# Nanobody replacements against a DUF309 domain protein

The target is a DUF309 domain-containing protein from unclassified Chloroflexota.

Target sequence: MSGSGRTPPRTVRQGGRLKAYRPIGEVERRAAFAAAVAAYERGDAFLAHELLEPAWMGTADEAERDLYQGLIKLAAAEVHAVRGNATGVGKNLRGALQRLERADRGGFHGGLDLPALCGAIAARLAGLEAGDEWASRPLAKPILPGR

Starting nanobody, numbered sequentially rather than by an antibody scheme: QVQLVESGGGLVQAGGSLRLSCAASGRSISSYVMGWFRQAQGKEREFVATIFWGGGATYYTNSVKGRFTISRDDATNTVYLQMNSLKPEDTAIYYCAANNRYIYGGLVSPSGYDYWGQGTQVTVSS

In silico complex, binder last:
Amino acid sequence: MSGSGRTPPRTVRQGGRLKAYRPIGEVERRAAFAAAVAAYERGDAFLAHELLEPAWMGTADEAERDLYQGLIKLAAAEVHAVRGNATGVGKNLRGALQRLERADRGGFHGGLDLPALCGAIAARLAGLEAGDEWASRPLAKPILPGR
Amino acid sequence: QVQLVESGGGLVQAGGSLRLSCAASGRSISSYVMGWFRQAQGKEREFVATIFWGGGATYYTNSVKGRFTISRDDATNTVYLQMNSLKPEDTAIYYCAANNRYIYGGLVSPSGYDYWGQGTQVTVSS
């Protein structure tokens, strides 16, 4: 376990609502992304989710934001799978697919093979629709395919 | 406007094989989810197999797993269904279908697909 790649999320509360973090720089965003990918592939979807939140809030580029939001939703689907919430799995996988498709169209892939990842997400969604138990369970080998 | 035309159906003995083709025209299918459905006499159209864009990820209904293989060739704008170890229960009209978005629900349901071929008959004799 390493603490060096983990940045605590920052939230600004105003009027009882959570507000976006102040922007973080490109170097910090890339580091957060790399750490999140590694965490997700180790099966630590919650940490992956936490690492990507400030990166998502800290970027103005739409395709970059879509990549981060897509991975956040993919990680959230795994958190729901651990909790046995098949509805949450499906909702988050559909959201992930939408965002990752947009990131791919916008040319921001972060070194990932977004078409392959989207295909895998869609196949899992087909399994959920058909009622296959494996589709709602945590992934045994969470993989983010590289280019 | 995508137009889909199936071919390769016919009469085959149980245990035999057929390869269905779905030729697409009008637009490239490279960004489409492509599927095969079938409809036996007196039954509703049912899901058989789907193949996703990008990496060729596939999903099959349980009754055909291990016997049927869906594939796509985006360069020739064609989708295939290789059907091996055919059973009389596989007798049906087989339809090719296309959906050009990863939409909410409907990946294994006819309602999720926007474009359809006219179908090709597969008859498996015992």
């Amino acid at each position: 376990m390493s603490g060096s790649g983990r940045t605590p999320p920052r939230t600004v509360r105003q009027g009882g609502r959570l507000k976006a973090y102040r922007p973080i720089g490109e170097v910090e965003r890339r580091a957060a992304f790399a750490a999140a990918v590694a965490a997700y592939e180790r099966g630590d979807a919650f940490l992956a989710h936490e690492l990507l939140e400030p990166a998502w809030m800290g970027t103005a580029d739409e395709a970059e934001r879509d990549l981060y939001q897509g991975l956040i939703k993919l990680a959230a689907a795994e958190v729901h799978a651990v909790r046995g919430n098949a509805t949450g799995v499906g909702k988050n996988l559909r959201g992930a697919l939408q965002r990752l498709e947009r990131a791919d169209r916008g040319g921001f892939h972060g070194g990932l093979d977004l078409p392959a990842l989207c295909g895998a997400i869609a196949a899992r969604l087909a399994g959920l629709e058909a009622g296959d138990e494996w589709a709602s369970r945590p992934l045994a080998k969470p993989i983010l395919p590289g280019r | 406007q995508v137009q889909l035309v199936e071919s390769g159906g016919g009469l085959v003995q149980a245990g035999g094989s057929l390869r269905l083709s779905c030729a697409a025209s009008g637009r490239s299918i490279s960004s489409y989810v492509m599927g095969w459905f079938r409809q036996a006499q007196g039954k509703e159209r049912e899901f058989v197999a789907t193949i996703f864009w990008g990496g060729g990820a596939t999903y099959y209904t349980n009754s055909v797993k291990g016997r049927f293989t869906i594939s796509r060739d985006d360069a020739t704008n064609t989708v295939y269904l290789q059907m091996n170890s055919l059973k009389p229960e596989d007798t049906a009209i087989y339809y090719c279908a296309a959906n050009n978005r990863y939409i909410y629900g409907g990946l294994v349901s006819p309602s999720g697909y926007d474009y359809w071929g006219q179908g090709t008959q597969v008859t498996v004799s015992s």

All structures here are computed, and every statement about binding is a prediction drawn from a modelled interface, not a measurement.

## Step 1: L107D

In the starting design, our first reference, CDR3 residue L107 rests against target L125 and A126, and its backbone hydrogen-bonds to target E129. Variant L107D has far lower predicted affinity than the reference and is dropped. It cannot be placed reliably on the target, probably because a carboxylate suits neither the nonpolar patch nor the acidic E129 beside it.

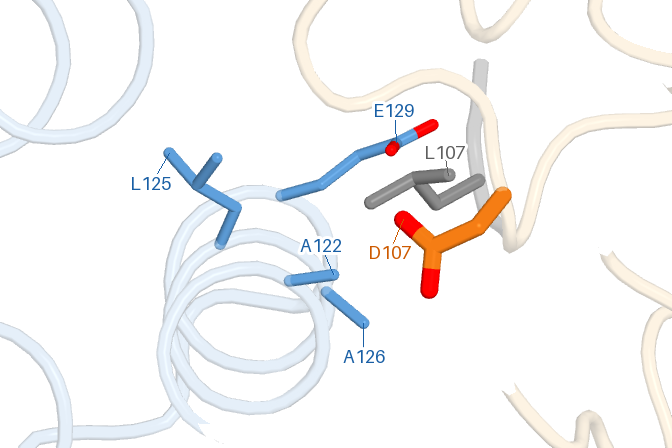
L107D superposed on the reference pose near target A122, L125, A126 and E129, with the old side chain gray, the new one orange and target residues blue. Here and below, any dashes link polar atoms that lie close in one sampled model; the text counts only contacts that most of the models share.

## Step 2: Y102R

Binder Y102, in CDR3, lies against target L97 and E101. In the Y102R variant, the modelled interaction is greatly strengthened, and this becomes the reference. The new arginine finds no lasting partner here, but its neighbour, binder R101, gains a salt bridge to target E101. The benefit therefore looks indirect: removing the ring may let the loop bring an existing positive charge to that acid.

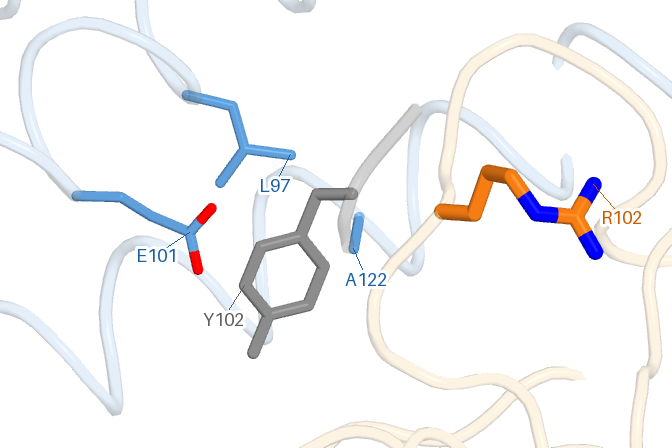
Y102R with target L97, E101 and A122.

## Step 3: S31D+N99R

Neither binder S31 in CDR1 nor N99 in CDR3 touches the target consistently. With S31D+N99R, predicted binding improves, and both are carried forward. The new side chains also stay off the target, while binder I103 now meets target Q98. CDR3 may have shifted, but the contacts do not tell us which replacement matters.

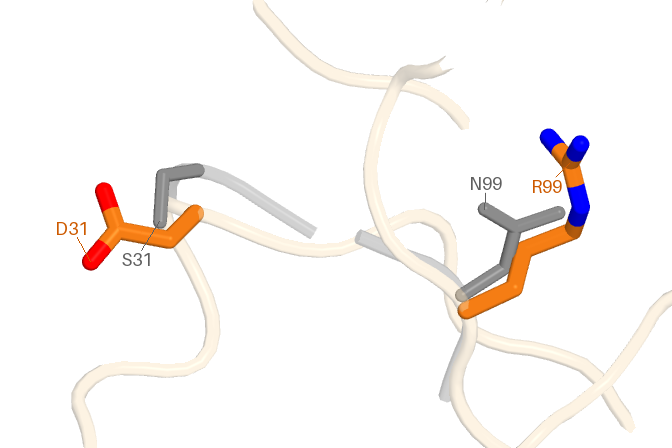
S31D+N99R, with no target residue near enough to draw.

## Step 4: V33T+P110E+S111D

Binder V33 in CDR1 and P110 and S111 in CDR3 likewise lack stable target contacts. When V33T+P110E+S111D is introduced, the complex is predicted to be tighter, and all three join the reference.

Again the changes appear elsewhere. Binder W53 and R101 both pack against target E101, and R101 adds a salt bridge to target D104. In exchange, W53 leaves target A122, and binder Y59 stops packing against target D132 and W134. I infer a resettling toward the acidic pair, which cannot be credited to any one replacement.

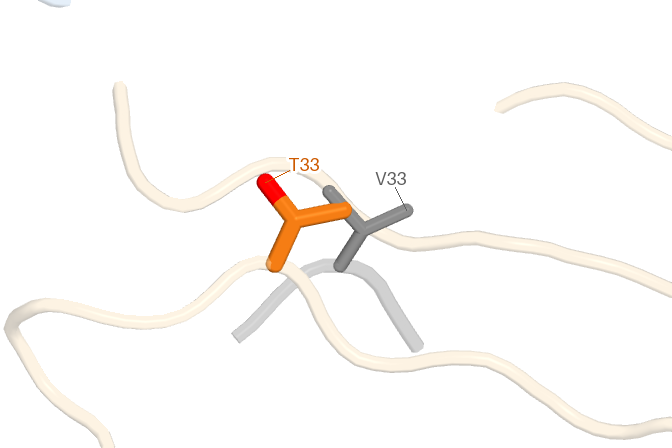
V33T, with no target residue within drawing range.

## Step 5: F52Y+G54S+Y104H

In CDR2, binder F52 covers target A122 and A123, and G54 grazes P115 and G119. In CDR3, Y104 lies across target L97, Q98 and E101, hydrogen-bonding to the last. The F52Y+G54S+Y104H variant looks like a worse binder in the model, so the reference stays.

Y52 shifts to target C118, G119 and A122, and S54 hydrogen-bonds to the target's P115 backbone. H104 keeps the packing but not the hydrogen bond. Binder L107 also loses target L125 and A126, and V108 its backbone bond to E129. Together these losses probably outweigh the added bond.

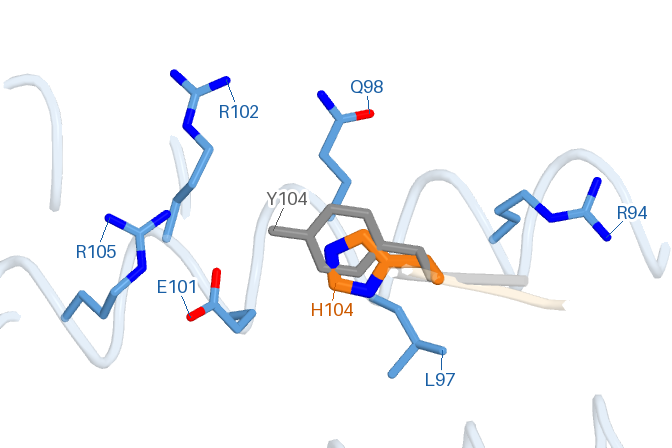
Y104H among target R94, L97, Q98, E101, R102 and R105.

## Step 6: G55A+Y104G

Binder G55 in CDR2 only brushes target P115 and A116, whereas Y104 both packs and hydrogen-bonds. After G55A+Y104G, the computed affinity is much lower, and neither is kept. A55 reaches target A116, but G104 merely grazes R94. Binder I103 moves onto target L97 and Q98, apparently a poor substitute for the ring. Binder W53 also leaves target P115 and C118, so either replacement could contribute.

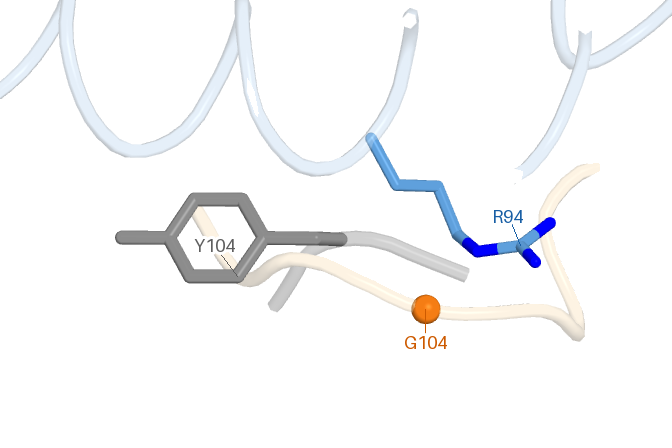
Y104G near target R94, with the previous binder superposed on the new pose.

## Step 7: R101W+Y104F+G105S

Binder R101 bridges to target E101 and D104, Y104 hydrogen-bonds to E101, and G105 skims target R94 and E129. Variant R101W+Y104F+G105S falls far below the reference in predicted affinity and is discarded. W101 still touches target E101, F104 keeps L97 and Q98, and S105 grazes E129. Both salt bridges and the tyrosine's hydrogen bond are gone, suggesting that bulk alone does not satisfy this acidic patch.

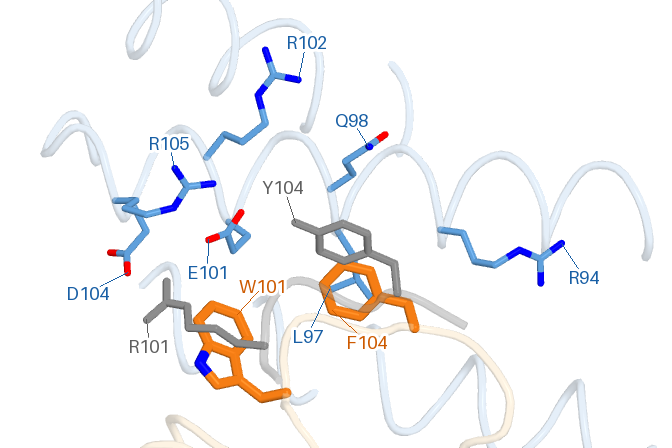
R101W and Y104F with target R94, L97, Q98, E101, R102, D104 and R105.

## Step 8: G55D

Here binder G55, lightly touching target P115 and A116, is replaced alone. In the G55D variant, the modelled interaction is severely weakened, so glycine stays. D55 packs against target A116 while binder W53 loses P115, as happened with alanine at 55. The shared pattern suggests that a side chain here disturbs the CDR2 turn, even without a charge.

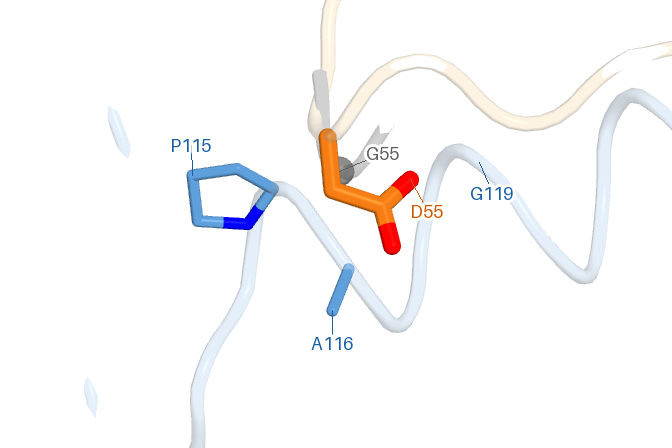
G55D beside target P115, A116 and G119.

## Step 9: L107K

In the present reference, binder L107 covers target A122, L125 and A126 and retains its backbone bond to E129. With L107K, predicted binding worsens sharply, and the replacement is rejected. No dependable pose emerges. Lysine might have complemented target E129, but with both charges faring so poorly, the nonpolar patch seems to govern this position.

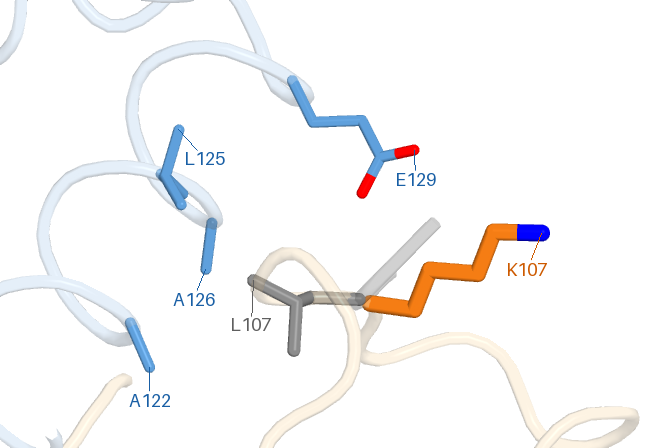
L107K with target A122, L125, A126 and E129.

## Step 10: F52T

Binder F52 lays its ring over target A122 and A123. When F52T is introduced, the computed complex is far weaker, and phenylalanine is retained. T52 reaches only target G119, and binder Y59 loses A130. Alanines leave a helix face flat and open, and threonine is probably too small and polar to cover it.

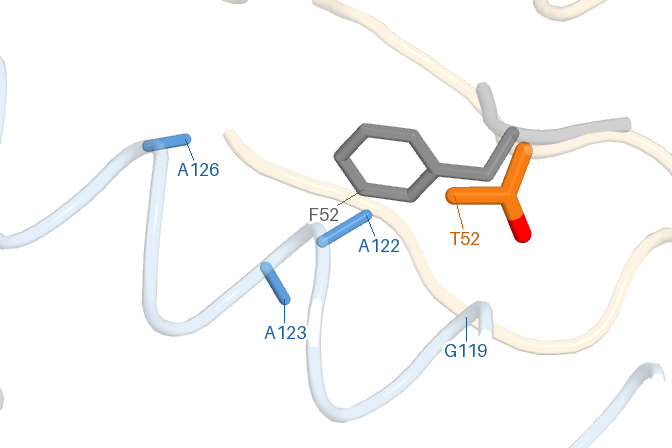
F52T with target G119, A122, A123 and A126.

## Step 11: N100E+G106R+L107F

Within CDR3, N100 has no regular partner, G106 makes a backbone bond to target E129, and L107 fills the adjacent nonpolar patch. The N100E+G106R+L107F variant is predicted to be a much worse binder and is set aside.

E100 stays off the target, and R106 packs against E129 without the backbone bond. F107 keeps all of leucine's contacts, so it cannot simply be blamed. Binder R101 loses its salt bridge to target E101, and W53 leaves that residue too, hinting at a wider disturbance.

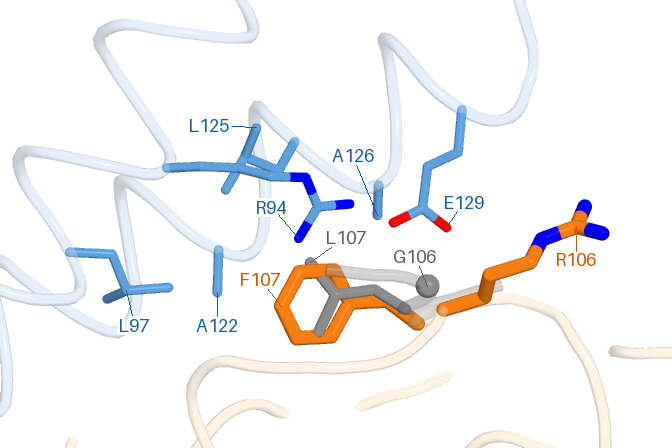
G106R and L107F with target R94, L97, A122, L125, A126 and E129.

## Step 12: G54K

Binder G54 sits next to W53, just touching target P115 and G119. After G54K, the expected affinity is far lower, and the reference stands. K54 packs on target P115, but W53 loses both P115 and C118. The lysine seems to gain its contact by displacing a more useful neighbour.

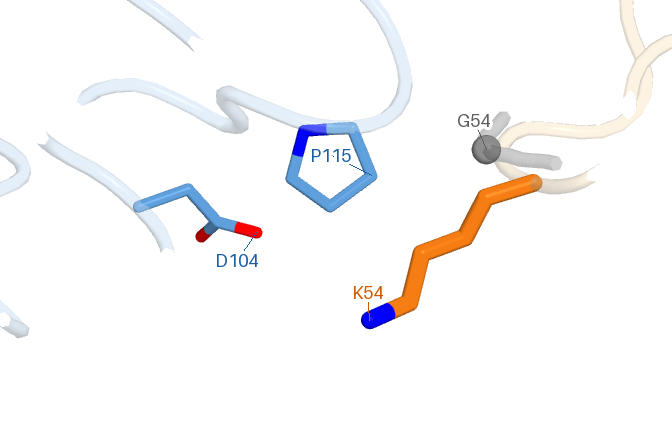
G54K near target D104 and P115.

## Step 13: G55K+Y59F+R101I

Binder G55 borders target P115 and A116, and R101 holds the two salt bridges. Y59, in CDR2, spans target A126, G127 and A130 and hydrogen-bonds to D132. Variant G55K+Y59F+R101I has much lower predicted affinity and goes no further. The model yields no trustworthy pose. Losing the glycine, the hydroxyl or the charge could each hurt, and this step cannot separate them.

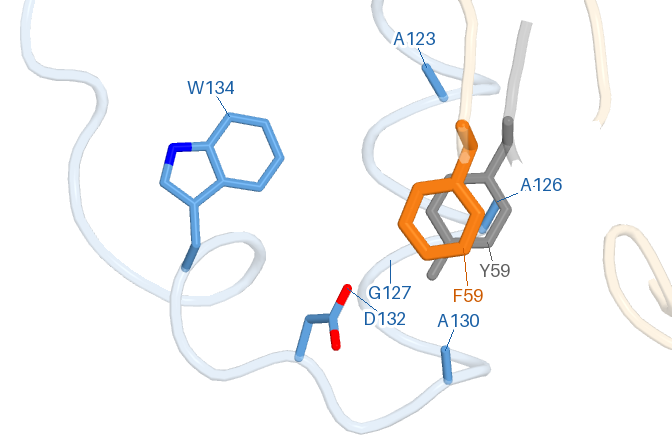
Y59F with target A123, A126, G127, A130, D132 and W134.

## Step 14: L107V

Binder L107 reaches target A122, L125 and A126. In the L107V variant, the computed interaction is greatly weakened, so leucine remains. V107 preserves the backbone bond to target E129 but packs only on A126. Being nonpolar is apparently not enough: the side chain also needs the length to span the patch.

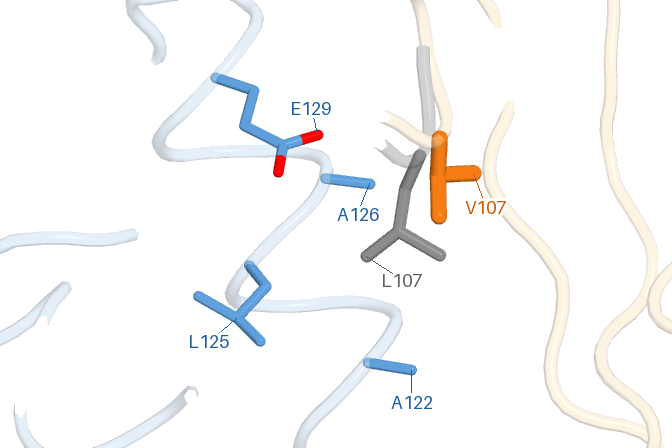
L107V with target A122, L125, A126 and E129.

## Step 15: Y104N

Binder Y104, which covers target L97 and Q98 and bonds to E101, is now replaced alone. With Y104N, predicted binding worsens greatly, and tyrosine is kept. N104 makes no persistent contact, although binder I103 picks up target L97. Taken with the histidine, glycine and phenylalanine variants, this suggests the site wants both a broad ring and a hydroxyl that reaches target E101.

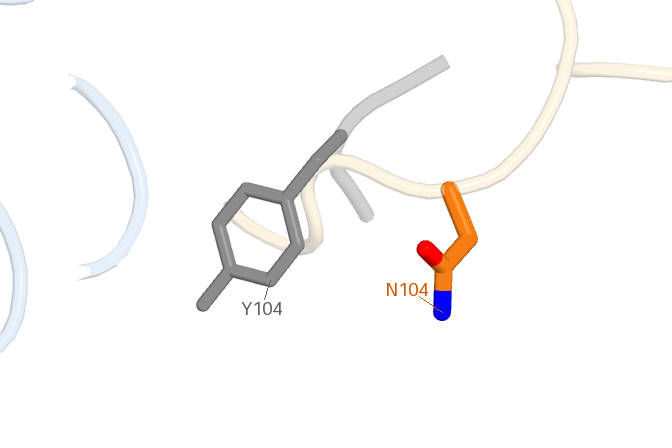
Y104N with the previous binder superposed on the new pose and no target residue near enough to draw.

## Step 16: W53H+G106Y

Binder W53 spans target E101, P115 and C118, while G106 bonds to E129 through its backbone. When W53H+G106Y is introduced, the modelled complex is much weaker, and neither replacement is adopted. Y106 retains the backbone bond. H53 hydrogen-bonds to target E101 but gives up the tryptophan's packing, and binder R101 loses both salt bridges. One hydrogen bond probably cannot repay those losses, though the tyrosine may share responsibility.

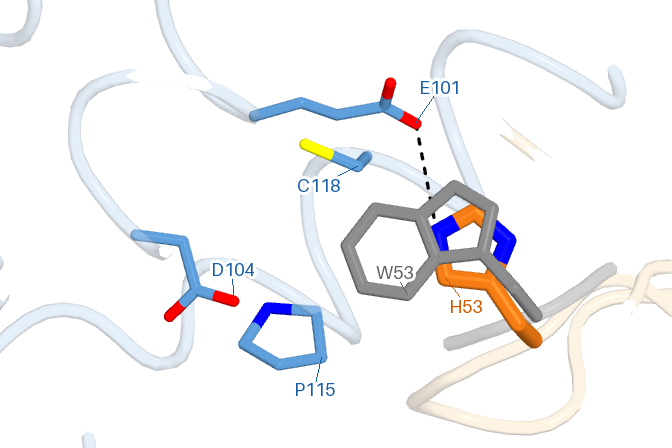
W53H with target E101, D104, P115 and C118.

## The resulting design

The best design is the reference from step 4, carrying S31D+V33T+N99R+Y102R+P110E+S111D. It is predicted to bind far better than the start, with a confidently modelled interface.

Final sequence: QVQLVESGGGLVQAGGSLRLSCAASGRSISDYTMGWFRQAQGKEREFVATIFWGGGATYYTNSVKGRFTISRDDATNTVYLQMNSLKPEDTAIYYCAARNRRIYGGLVSEDGYDYWGQGTQVTVSS

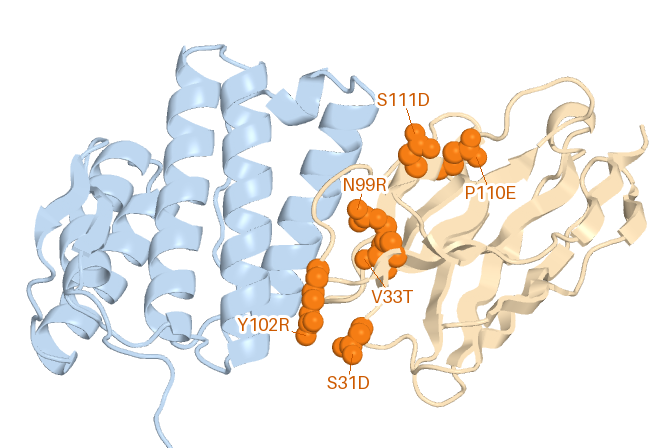
The whole final complex, with the target pale blue, the binder pale orange and side chains that differ from the start as orange spheres.

## What this target wants

The predictions favor nonpolar cover for a largely helical surface, with polar partners for its acids. Binder F52 supplies a ring over target A122 and A123, and L107 an uncharged side chain long enough to span A122, L125 and A126. W53 covers target P115 and C118, and Y59 covers A126, G127 and A130 while bonding to D132, though neither was replaced alone.

At target E101 and D104, the models favor a positive charge at binder 101, with tyrosine at 104 packing on L97 and Q98 and bonding to E101. Target E129 is held by the backbone of binder residues 106 to 108. Arginine is preferred to tyrosine at binder 102, despite lying near the like-charged target R105.

The predictions argue against charge or a shorter side chain at binder 107, small residues at 52 or 104, and side chains on glycines 54 and 55. Every predicted gain comes from replacements that make no lasting target contact when introduced, so the positions around these anchors look more promising to vary than the anchors themselves.